# Reading a nanobody interface, mutant by mutant

The target is N-(5'-phosphoribosyl)anthranilate isomerase from Actinomycetes.

Target sequence: MRQAGTVSNLNDSPGSYGSLFVKICGLKTERDVDTAVAAGADAVGFVFSASPRRIDATTAARLCRRVPEHVLTVGVFRDEPLRDVRSLATAVGIRAVQLHGPEDRGYYDDLAAGGWTLIRATAFGESVPRCGELGEDMLLLDAPVPGSGVAWDWSRKPRSHLMSHTKSSAGADSDAGSGSGSGSASGSGEKWLLAGGLTPDNVREAVAATRPWGVDVSSGVERSRGVKDPALITAFVEASRKTS

Starting nanobody, numbered sequentially along the chain: EVQLVESGGGVVQPGRSLRLSCAASGFTLSDYGMHWVRQAPGKGLEWIGNIYVNGDKNYNPSLKSLVTISRDDSTNTLYLQMNSLRAEDTAIYYCARDRGGDYWFPYYFGYLDYWGKGTLVTVSS

This is the structural model for those sequences.
């Protein structure tokens, strides 16, 4: 009994971008980290700011050492002093920093100089930022009504990727027919993550409606608040990767 | 029926302290994150802070030294202690329940599904 001769790991790796990026956040135990990794998650998240899902640095360091290099380790912070974030991220060994507070461009610039991948998190609203406005590598957009795909209006996609015809306003003057549309759909590879209220049952619909670069889940794979369910973790990753 | 009832507001002099209460019924307070939010006359909503189910607390940085949130699970009651009150602390103070989503943001209130009617605090000399 043999594989088909082509190992899918070359096309399924996090760096290939041929598949949806899947992040499992709020992990607190070895069992749940190992489950997320085995299911094929591209990133695992650890929460360090006040939250039902918060863990301490010692526990996070132990969990981080279990994570293979191809899976991105993410530390989640909200409105923490920059020095404390740098110190904790270094001590734990996380490779990415996800920020939920009012951190400014200088905050992002300092962390980027330290080599961390940066994820900017914001609630979906009237004004949705474009990925990269503060120098971040990824933009995470959280639903305004958690746990409900129904209350989230999927037709109100982030304006940044609908406005992917950027710079064409200057080019549009040279061509009246360009209509501010750049036609650069190939250049619209903004790394944005859809979050908030996602579950194994609703993630396929949400992905089909919004076409995100990736997805993020926390409560939707828990059997109770802050306690993950390994079966739900596996189901979420599987559902995220199914094609319509 | 979920209900939240604030009390303890009134007229106070600058420099004084005040403790507000929020009595919850129709749900177990400790199963949810709970928030305090205020609205000064003619202004928008300003988040004060919250307490999560695990007891962790988070505060608006501009108010952190002036306020303390606590809860008493045996009486299903949330509290806001305010110290060194100033005229600018005049506002309607609301308690609100967090629906229990993945994340919360200080500048967005869409995750708060039930609100009390509020209690007015007036700080005046």
């Amino acid at each position: 009994m043999r594989q088909a001769g082509t190992v899918s790991n070359l096309n399924d790796s996090p760096g290939s971008y041929g598949s949806l990026f899947v992040k499992i956040c709020g992990l607190k135990t070895e069992r749940d980290v190992d489950t997320a990794v085995a299911a094929g998650a591209d990133a695992v998240g650890f929460v360090f700011s006040a939250s039902p899902r918060r863990i301490d640095a010692t526990t996070a360091a132990r969990l981080c050492r279990r994570v293979p290099e191809h899976v991105l380790t993410v530390g989640v912070f909200r409105d923490e002093p920059l020095r404390d974030v740098r110190s904790l991220a270094t001590a734990v060994g996380i490779r990415a920093v996800q920020l939920h507070g009012p951190e400014d461009r200088g905050y992002y610039d300092d962390l980027a100089a330290g080599g961390w991948t940066l994820i900017r998190a914001t609630a979906f609203g009237e004004s949705v930022p474009r990925c990269g406005e503060l120098g971040e590598d990824m933009l995470l957009l959280d639903a305004p009504v958690p746990g409900s795909g129904v209350a989230w209006d999927w037709s109100r996609k982030p304006r940044s990727h609908l406005m992917s015809h950027t710079k064409s306003s200057a080019g549009a003057d040279s061509d009246a027919g360009s209509g501010s549309g750049s036609g650069s759909a190939s250049g619209s590879g903004e790394k944005w993550l859809l979050a908030g209220g996602l579950t194994p049952d609703n993630v396929r619909e949400a992905v089909a409606a919004t076409r995100p670069w990736g997805v993020d889940v926390s409560s939707g794979v828990e059997r109770s608040r802050g306690v993950k369910d390994p079966a739900l973790i596996t189901a979420f990753v599987e559902a995220s990767r199914k094609t319509s | 029926e979920v209900q939240l009832v604030e009390s303890g507001g009134g007229v106070v002099q600058p420099g004084r302290s005040l403790r507000l209460s929020c009595a919850a019924s129709g749900f177990t307070l400790s199963d949810y994150g709970m928030h305090w939010v205020r609205q000064a006359p003619g202004k928008g909503l300003e988040w004060i802070g919250n307490i999560y189910v695990n007891g962790d607390k988070n505060y608006n940085p501009s108010l952190k030294s002036l306020v303390t949130i606590s809860r008493d699970d045996s009486t299903n009651t949330l509290y806001l202690q305010m110290n060194s009150l100033r005229a600018e602390d005049t506002a309607i103070y609301y308690c609100a329940r967090d629906r229990g989503g993945d994340y919360w943001f200080p500048y967005y209130f869409g995750y708060l599904d039930y609100w009390g009617k509020g209690t007015l605090v007036t700080v005046s000399s």

All structures and binding changes here are computed predictions, not measurements.

## 1. N54D + G100H

Q: The starting nanobody, our first template, has no reliable pose from which to read contacts. What does N54D + G100H, spanning its CDR2 and CDR3 loops, do to binding?

A: Predicted binding is reduced. The mutant cannot be placed reliably either, so no contact explains the loss.

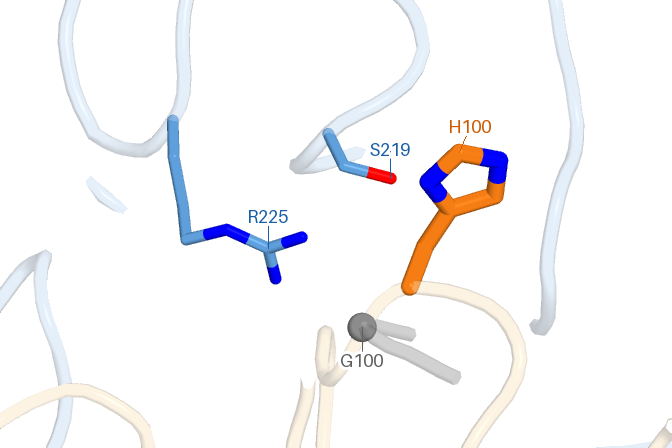
G100H near target S219 and R225, with the old residue gray, the new one orange and target residues blue. These views use one predicted model apiece and draw its polar contacts as dashes; the text follows the consensus of the predictions, so the two can differ.

## 2. D56K + Y103F

Q: Which way does binding move with D56K + Y103F, which reverses a charge in CDR2 and removes a hydroxyl in CDR3?

A: Downward, in the prediction. Neither design settles into a clear pose, and either substitution could be responsible.

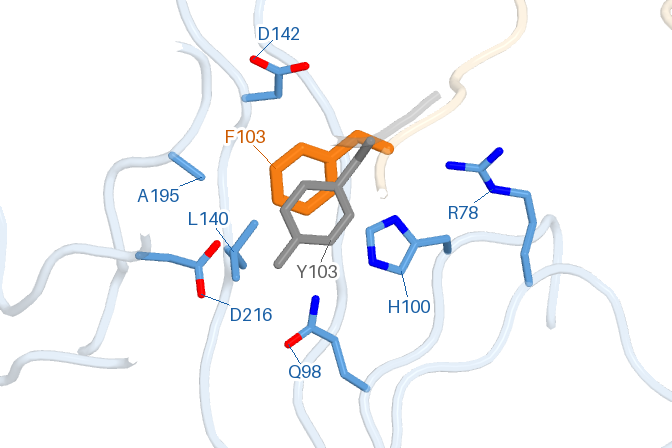
Y103F among target residues including Q98, H100, D142 and D216.

## 3. G101D + Y103R

Q: Would G101D + Y103R, which puts opposite charges into CDR3, bind better or worse than the template?

A: It is expected to bind worse. The loop gives up a flexible glycine and an aromatic ring, but without a dependable pose the cause stays open.

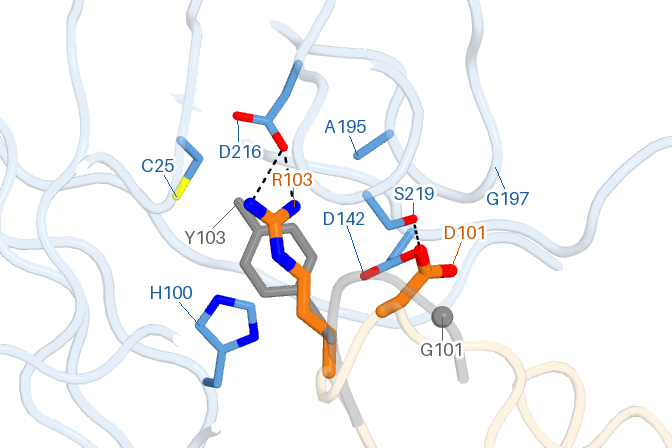
Y103R and G101D with target residues including H100, D142, D216 and S219.

## 4. Y52R

Q: Does Y52R, which trades a CDR2 ring for a long, positive side chain, lose affinity?

A: Yes, predicted affinity is lost. Tyrosine is preferred to arginine here, although both poses are too uncertain to show why.

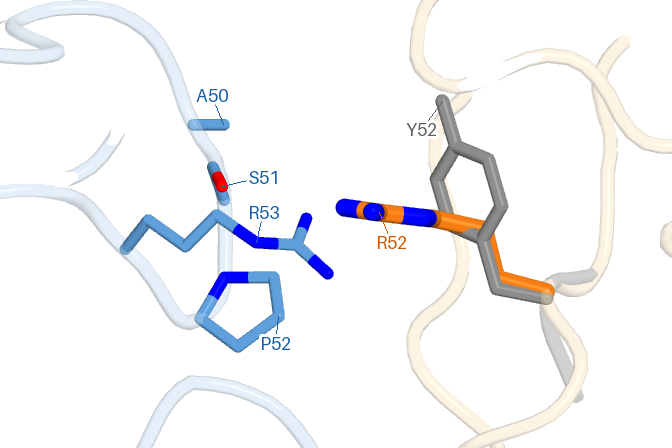
Y52R beside target A50, S51, P52 and R53, with the template laid onto the mutant's pose.

## 5. G33D

Q: G33D puts a carboxylate on CDR1, replacing a glycine whose contacts are unknown. What is the consequence for binding?

A: Predicted binding is greatly enhanced, and this mutant becomes the template. The nanobody now takes a well-defined pose, with its D33 forming a salt bridge to target R225. This substitution acts alone, so it earns the credit. The charge pair plausibly anchors the loops in one orientation.

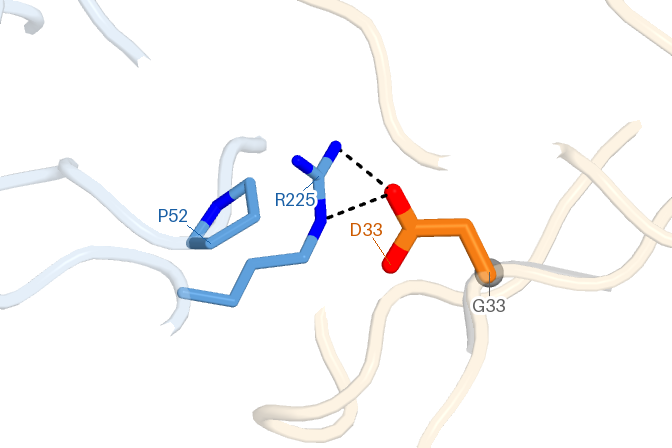
G33D with target P52 and R225.

## 6. R99K + D102N + F105Y

Q: Binder R99 grazes target V145 and P146. Binder D102 hydrogen-bonds with target R53 and S219, close to the like-charged D216. Binder F105 rests against target H100, A121, T122, A123 and D142. Where does R99K + D102N + F105Y take binding?

A: Sharply downward, as modelled, and the pose becomes uncertain. Each substitution looks conservative, and D102N might even ease charge repulsion. This loop may need a precise fit, but no single culprit can be named.

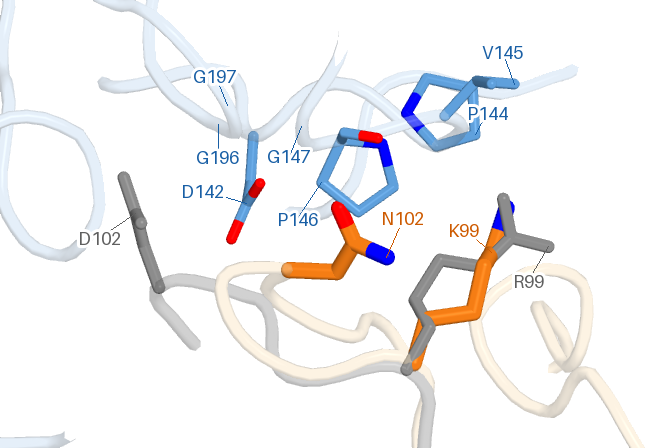
D102N and R99K near target V145, P146, G196 and G197, with the mutant laid onto the template's pose.

## 7. N54M + D56Y + G101M

Q: Binder N54 and D56 hydrogen-bond to the backbone of target S51, and D56 pairs with target R54. The binder's G101 backbone bonds to target R225. Would N54M + D56Y + G101M bind better or worse?

A: Far worse, by prediction, with no trustworthy pose. Lost polar bonds in CDR2 and crowding at the former glycine are both plausible causes.

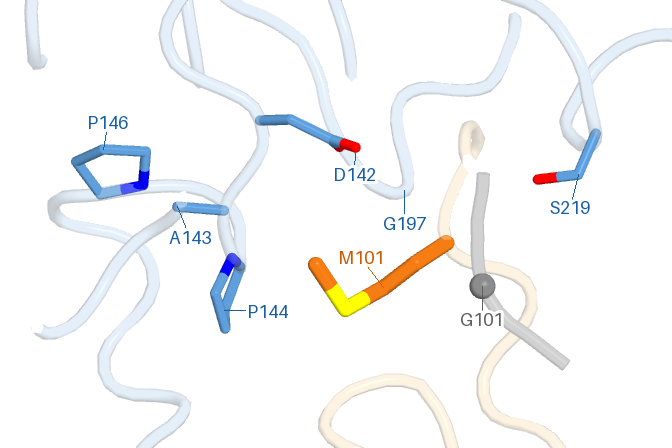
G101M with target residues including D142, P144, G197 and S219.

## 8. G100L + Y108M

Q: Binder G100 makes a backbone hydrogen bond to target R225, while binder Y108 lies against target A123 and P144. Does G100L + Y108M cost affinity?

A: Yes, computed affinity falls. L100 only brushes target S219 and R225, and M108 keeps target P144 but loses A123. Binder F105 and P106 also shed packing, although binder D102 gains a bond to the backbone of target G197. The substitutions seem to shift CDR3 into a looser fit.

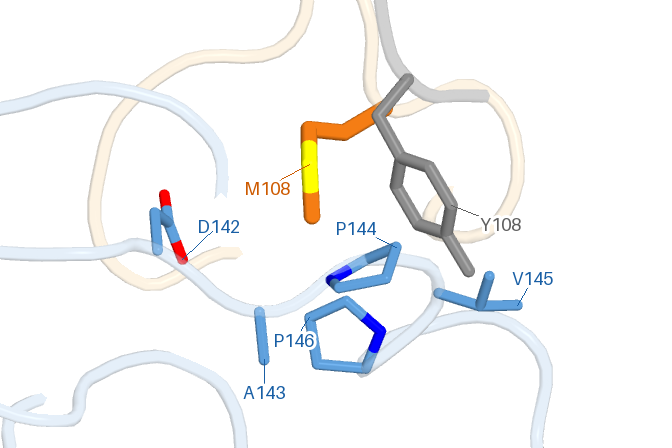
Y108M beside target D142 through P146, with the template laid onto the mutant's pose.

## 9. D33G + G100L + Y103L

Q: Binder D33 and G100 both engage target R225. Binder Y103 nestles against target C25, H100, L140 and D142 and hydrogen-bonds to D216. How does D33G + G100L + Y103L affect binding?

A: Modelled binding is greatly reduced, and the pose is no longer clear. Undoing G33D probably accounts for much of this, given mutant 5. Leucine also cannot supply tyrosine's side-chain hydrogen bond.

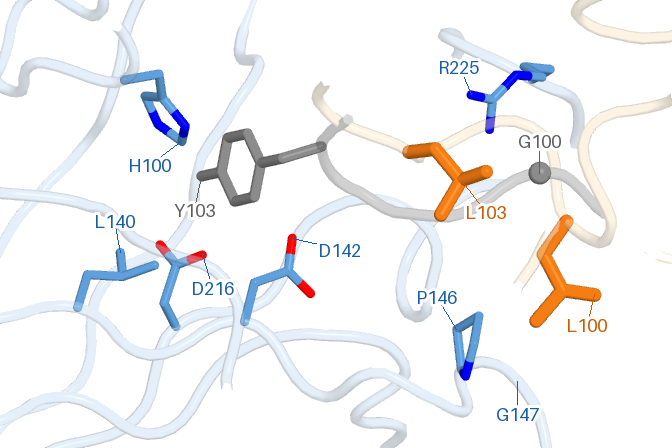
Y103L and G100L near target H100, L140, D216 and R225, with the mutant laid onto the template's pose.

## 10. K57P

Q: Binder K57 makes only glancing contact with target A50. In which direction does K57P move binding?

A: Predicted binding moves down. P57 has no lasting target contact, and its neighbours N54 and D56 lose their bonds to the backbone of target S51. Proline restricts backbone geometry, so it probably distorts CDR2. New contacts from binder R99 and Y107 to target P144 and P102, respectively, do not appear to compensate.

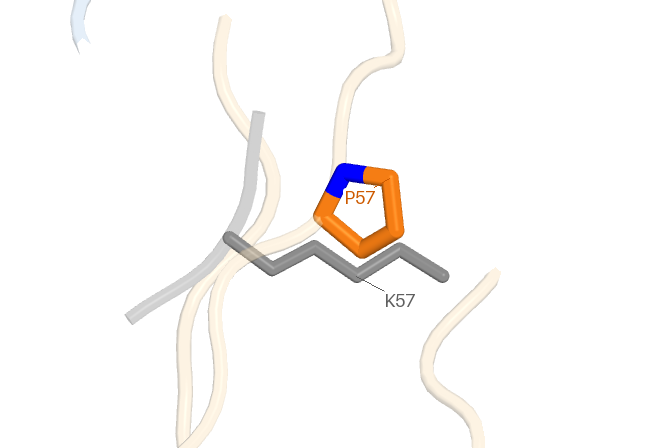
K57P, with no target residue close enough to be drawn.

## 11. D56Q + W104V + F105Q

Q: Binder D56 contacts target A50, S51 and R54, and binder W104 skims target R78. Binder F105 sits on the target patch that includes D142. Is D56Q + W104V + F105Q better or worse than the template?

A: Better in predicted binding, so it becomes the template. Q56 keeps target A50 and S51 but loses the salt bridge. V104 presses against target S51 and bonds through its backbone to R78. Q105 hydrogen-bonds to target D142, and binder D102 gains a bond to the backbone of target G197. An amide may suit the acidic D142 better than a phenyl ring does, though the substitutions' effects cannot be separated.

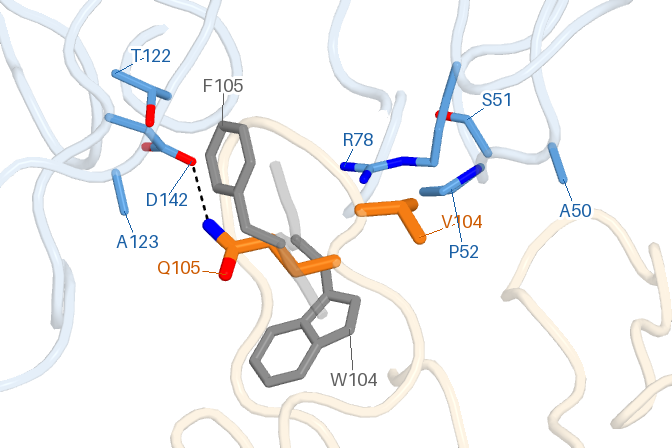
W104V and F105Q with target residues including S51, R78, A123 and D142.

## 12. Q56D + V104F

Q: Binder Q56 touches target A50 and S51, and binder V104 touches target S51 and R78. Is affinity lost with Q56D + V104F?

A: No, predicted affinity rises, and this mutant is the new template. D56 restores the salt bridge to target R54, while F104 leans on target R78 in place of valine's contacts. Binder N58 gains a bond to R78, and binder Y103 and Q105 engage target D142 more closely, though some contacts go, including the G197 bond. Charge pairing and an aromatic ring against arginine could both contribute.

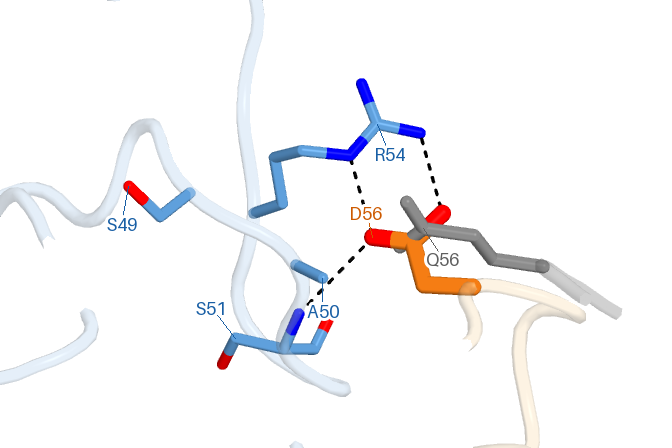
Q56D with target S49, A50, S51 and R54.

## 13. R99D + F104W + Q105S

Q: Binder R99 now lightly touches target G147 and S148, while binder F104 and Q105 hold target R78 and D142, respectively. What follows from R99D + F104W + Q105S?

A: Much weaker predicted binding, without a settled pose. Serine may be too short to reach target D142, and D99 brings negative charge to a loop already near target acids. Tryptophan at 104 allowed a clear pose earlier, so it is a less likely sole cause.

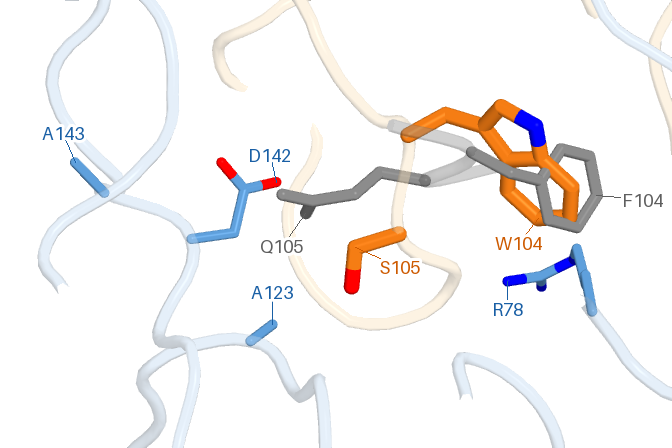
Q105S and F104W with target R78, A123, D142 and A143.

## 14. V53D + N54Y + Y103S

Q: Binder V53 rests on target R225, and binder N54 meets target S51 and P52. Binder Y103, besides its packing, now hydrogen-bonds to target K23, Q98 and D216. Which way does V53D + N54Y + Y103S send binding?

A: Steeply down, in the prediction, leaving the pose unresolved. Serine probably cannot fill tyrosine's space or reach its partners, but the CDR2 substitutions may hurt too.

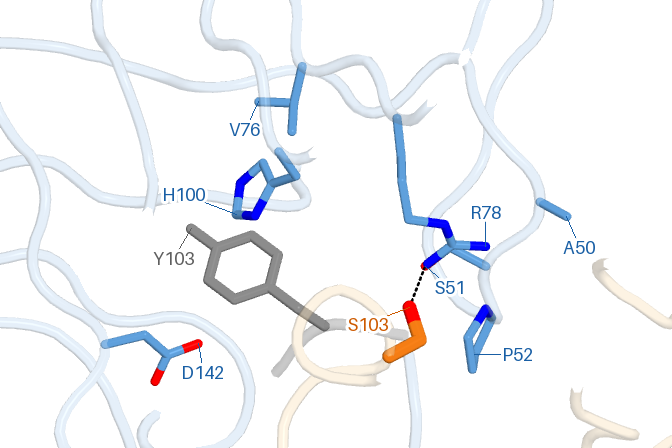
Y103S with target residues including V76, R78, H100 and D142.

## 15. N54M + G101Y + Q105R

Q: Binder N54 bonds to target S51, the binder's G101 backbone to target R53 and R225, and binder Q105 to target D142. Would N54M + G101Y + Q105R bind better or worse?

A: It is predicted to bind far worse and cannot be placed with confidence. Arginine could in principle pair with D142, but any benefit may be outweighed by added bulk in CDR3 or the missing amide at binder position 54.

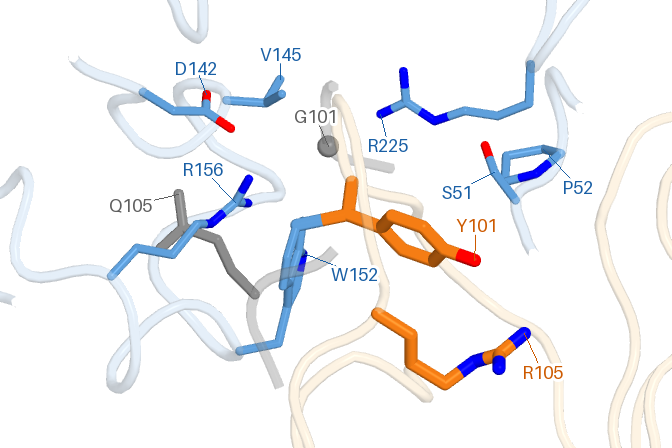
G101Y and Q105R with target residues including D142, V145 and R225.

## 16. Y52L + Y108R + Y111R

Q: Binder Y52 covers target A50, S51 and P52. Binder Y108 and Y111 lie on target P144, with Y111 also touching V145 and bonding to the A143 backbone. Does Y52L + Y108R + Y111R lose affinity?

A: Yes, the computed loss is large, and no reliable pose remains. These small, uncharged target residues probably suit flat rings better than leucine or charged arginines.

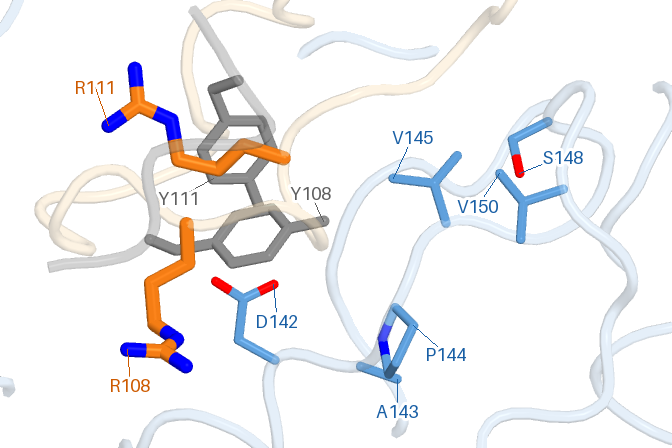
Y108R and Y111R with target residues including A143, P144 and V145.

## What this target wants from a binder

The best design is mutant 12. It differs from the start by G33D + W104F + F105Q and is predicted to bind far better, with a confidently modelled interface.

Final sequence: EVQLVESGGGVVQPGRSLRLSCAASGFTLSDYDMHWVRQAPGKGLEWIGNIYVNGDKNYNPSLKSLVTISRDDSTNTLYLQMNSLRAEDTAIYYCARDRGGDYFQPYYFGYLDYWGKGTLVTVSS

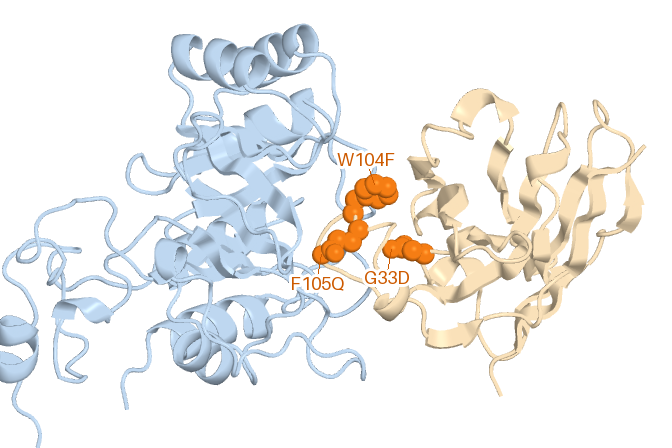
The final complex, with the target pale blue, the binder pale orange and the side chains that differ from the start as orange spheres.

The predictions favor acids facing the target's loop arginines. Binder D33 against target R225 has the clearest support. Binder D56 pairs with target R54, although one improved mutant does without that bridge. Along target A50 to P52, the favored CDR2 offers a ring at 52 and a small amide at 54.

In CDR3, the predictions favor glycines at 100 and 101, D102 bonding to target S218 and S219, and Y103 reaching the target's strands around K23, Q98 and D216. Binder F104 against target R78, binder Q105 against target D142, and tyrosines at 108 and 111 over target P144 complete the interface. These preferences rest on contacts and grouped substitutions, so they are individually less certain.

The predictions argue against removing the binder's D33, putting arginine at 52 or placing proline at 57. More tentatively, they disfavor enlarging the glycines at 100 and 101 or replacing the interface tyrosines.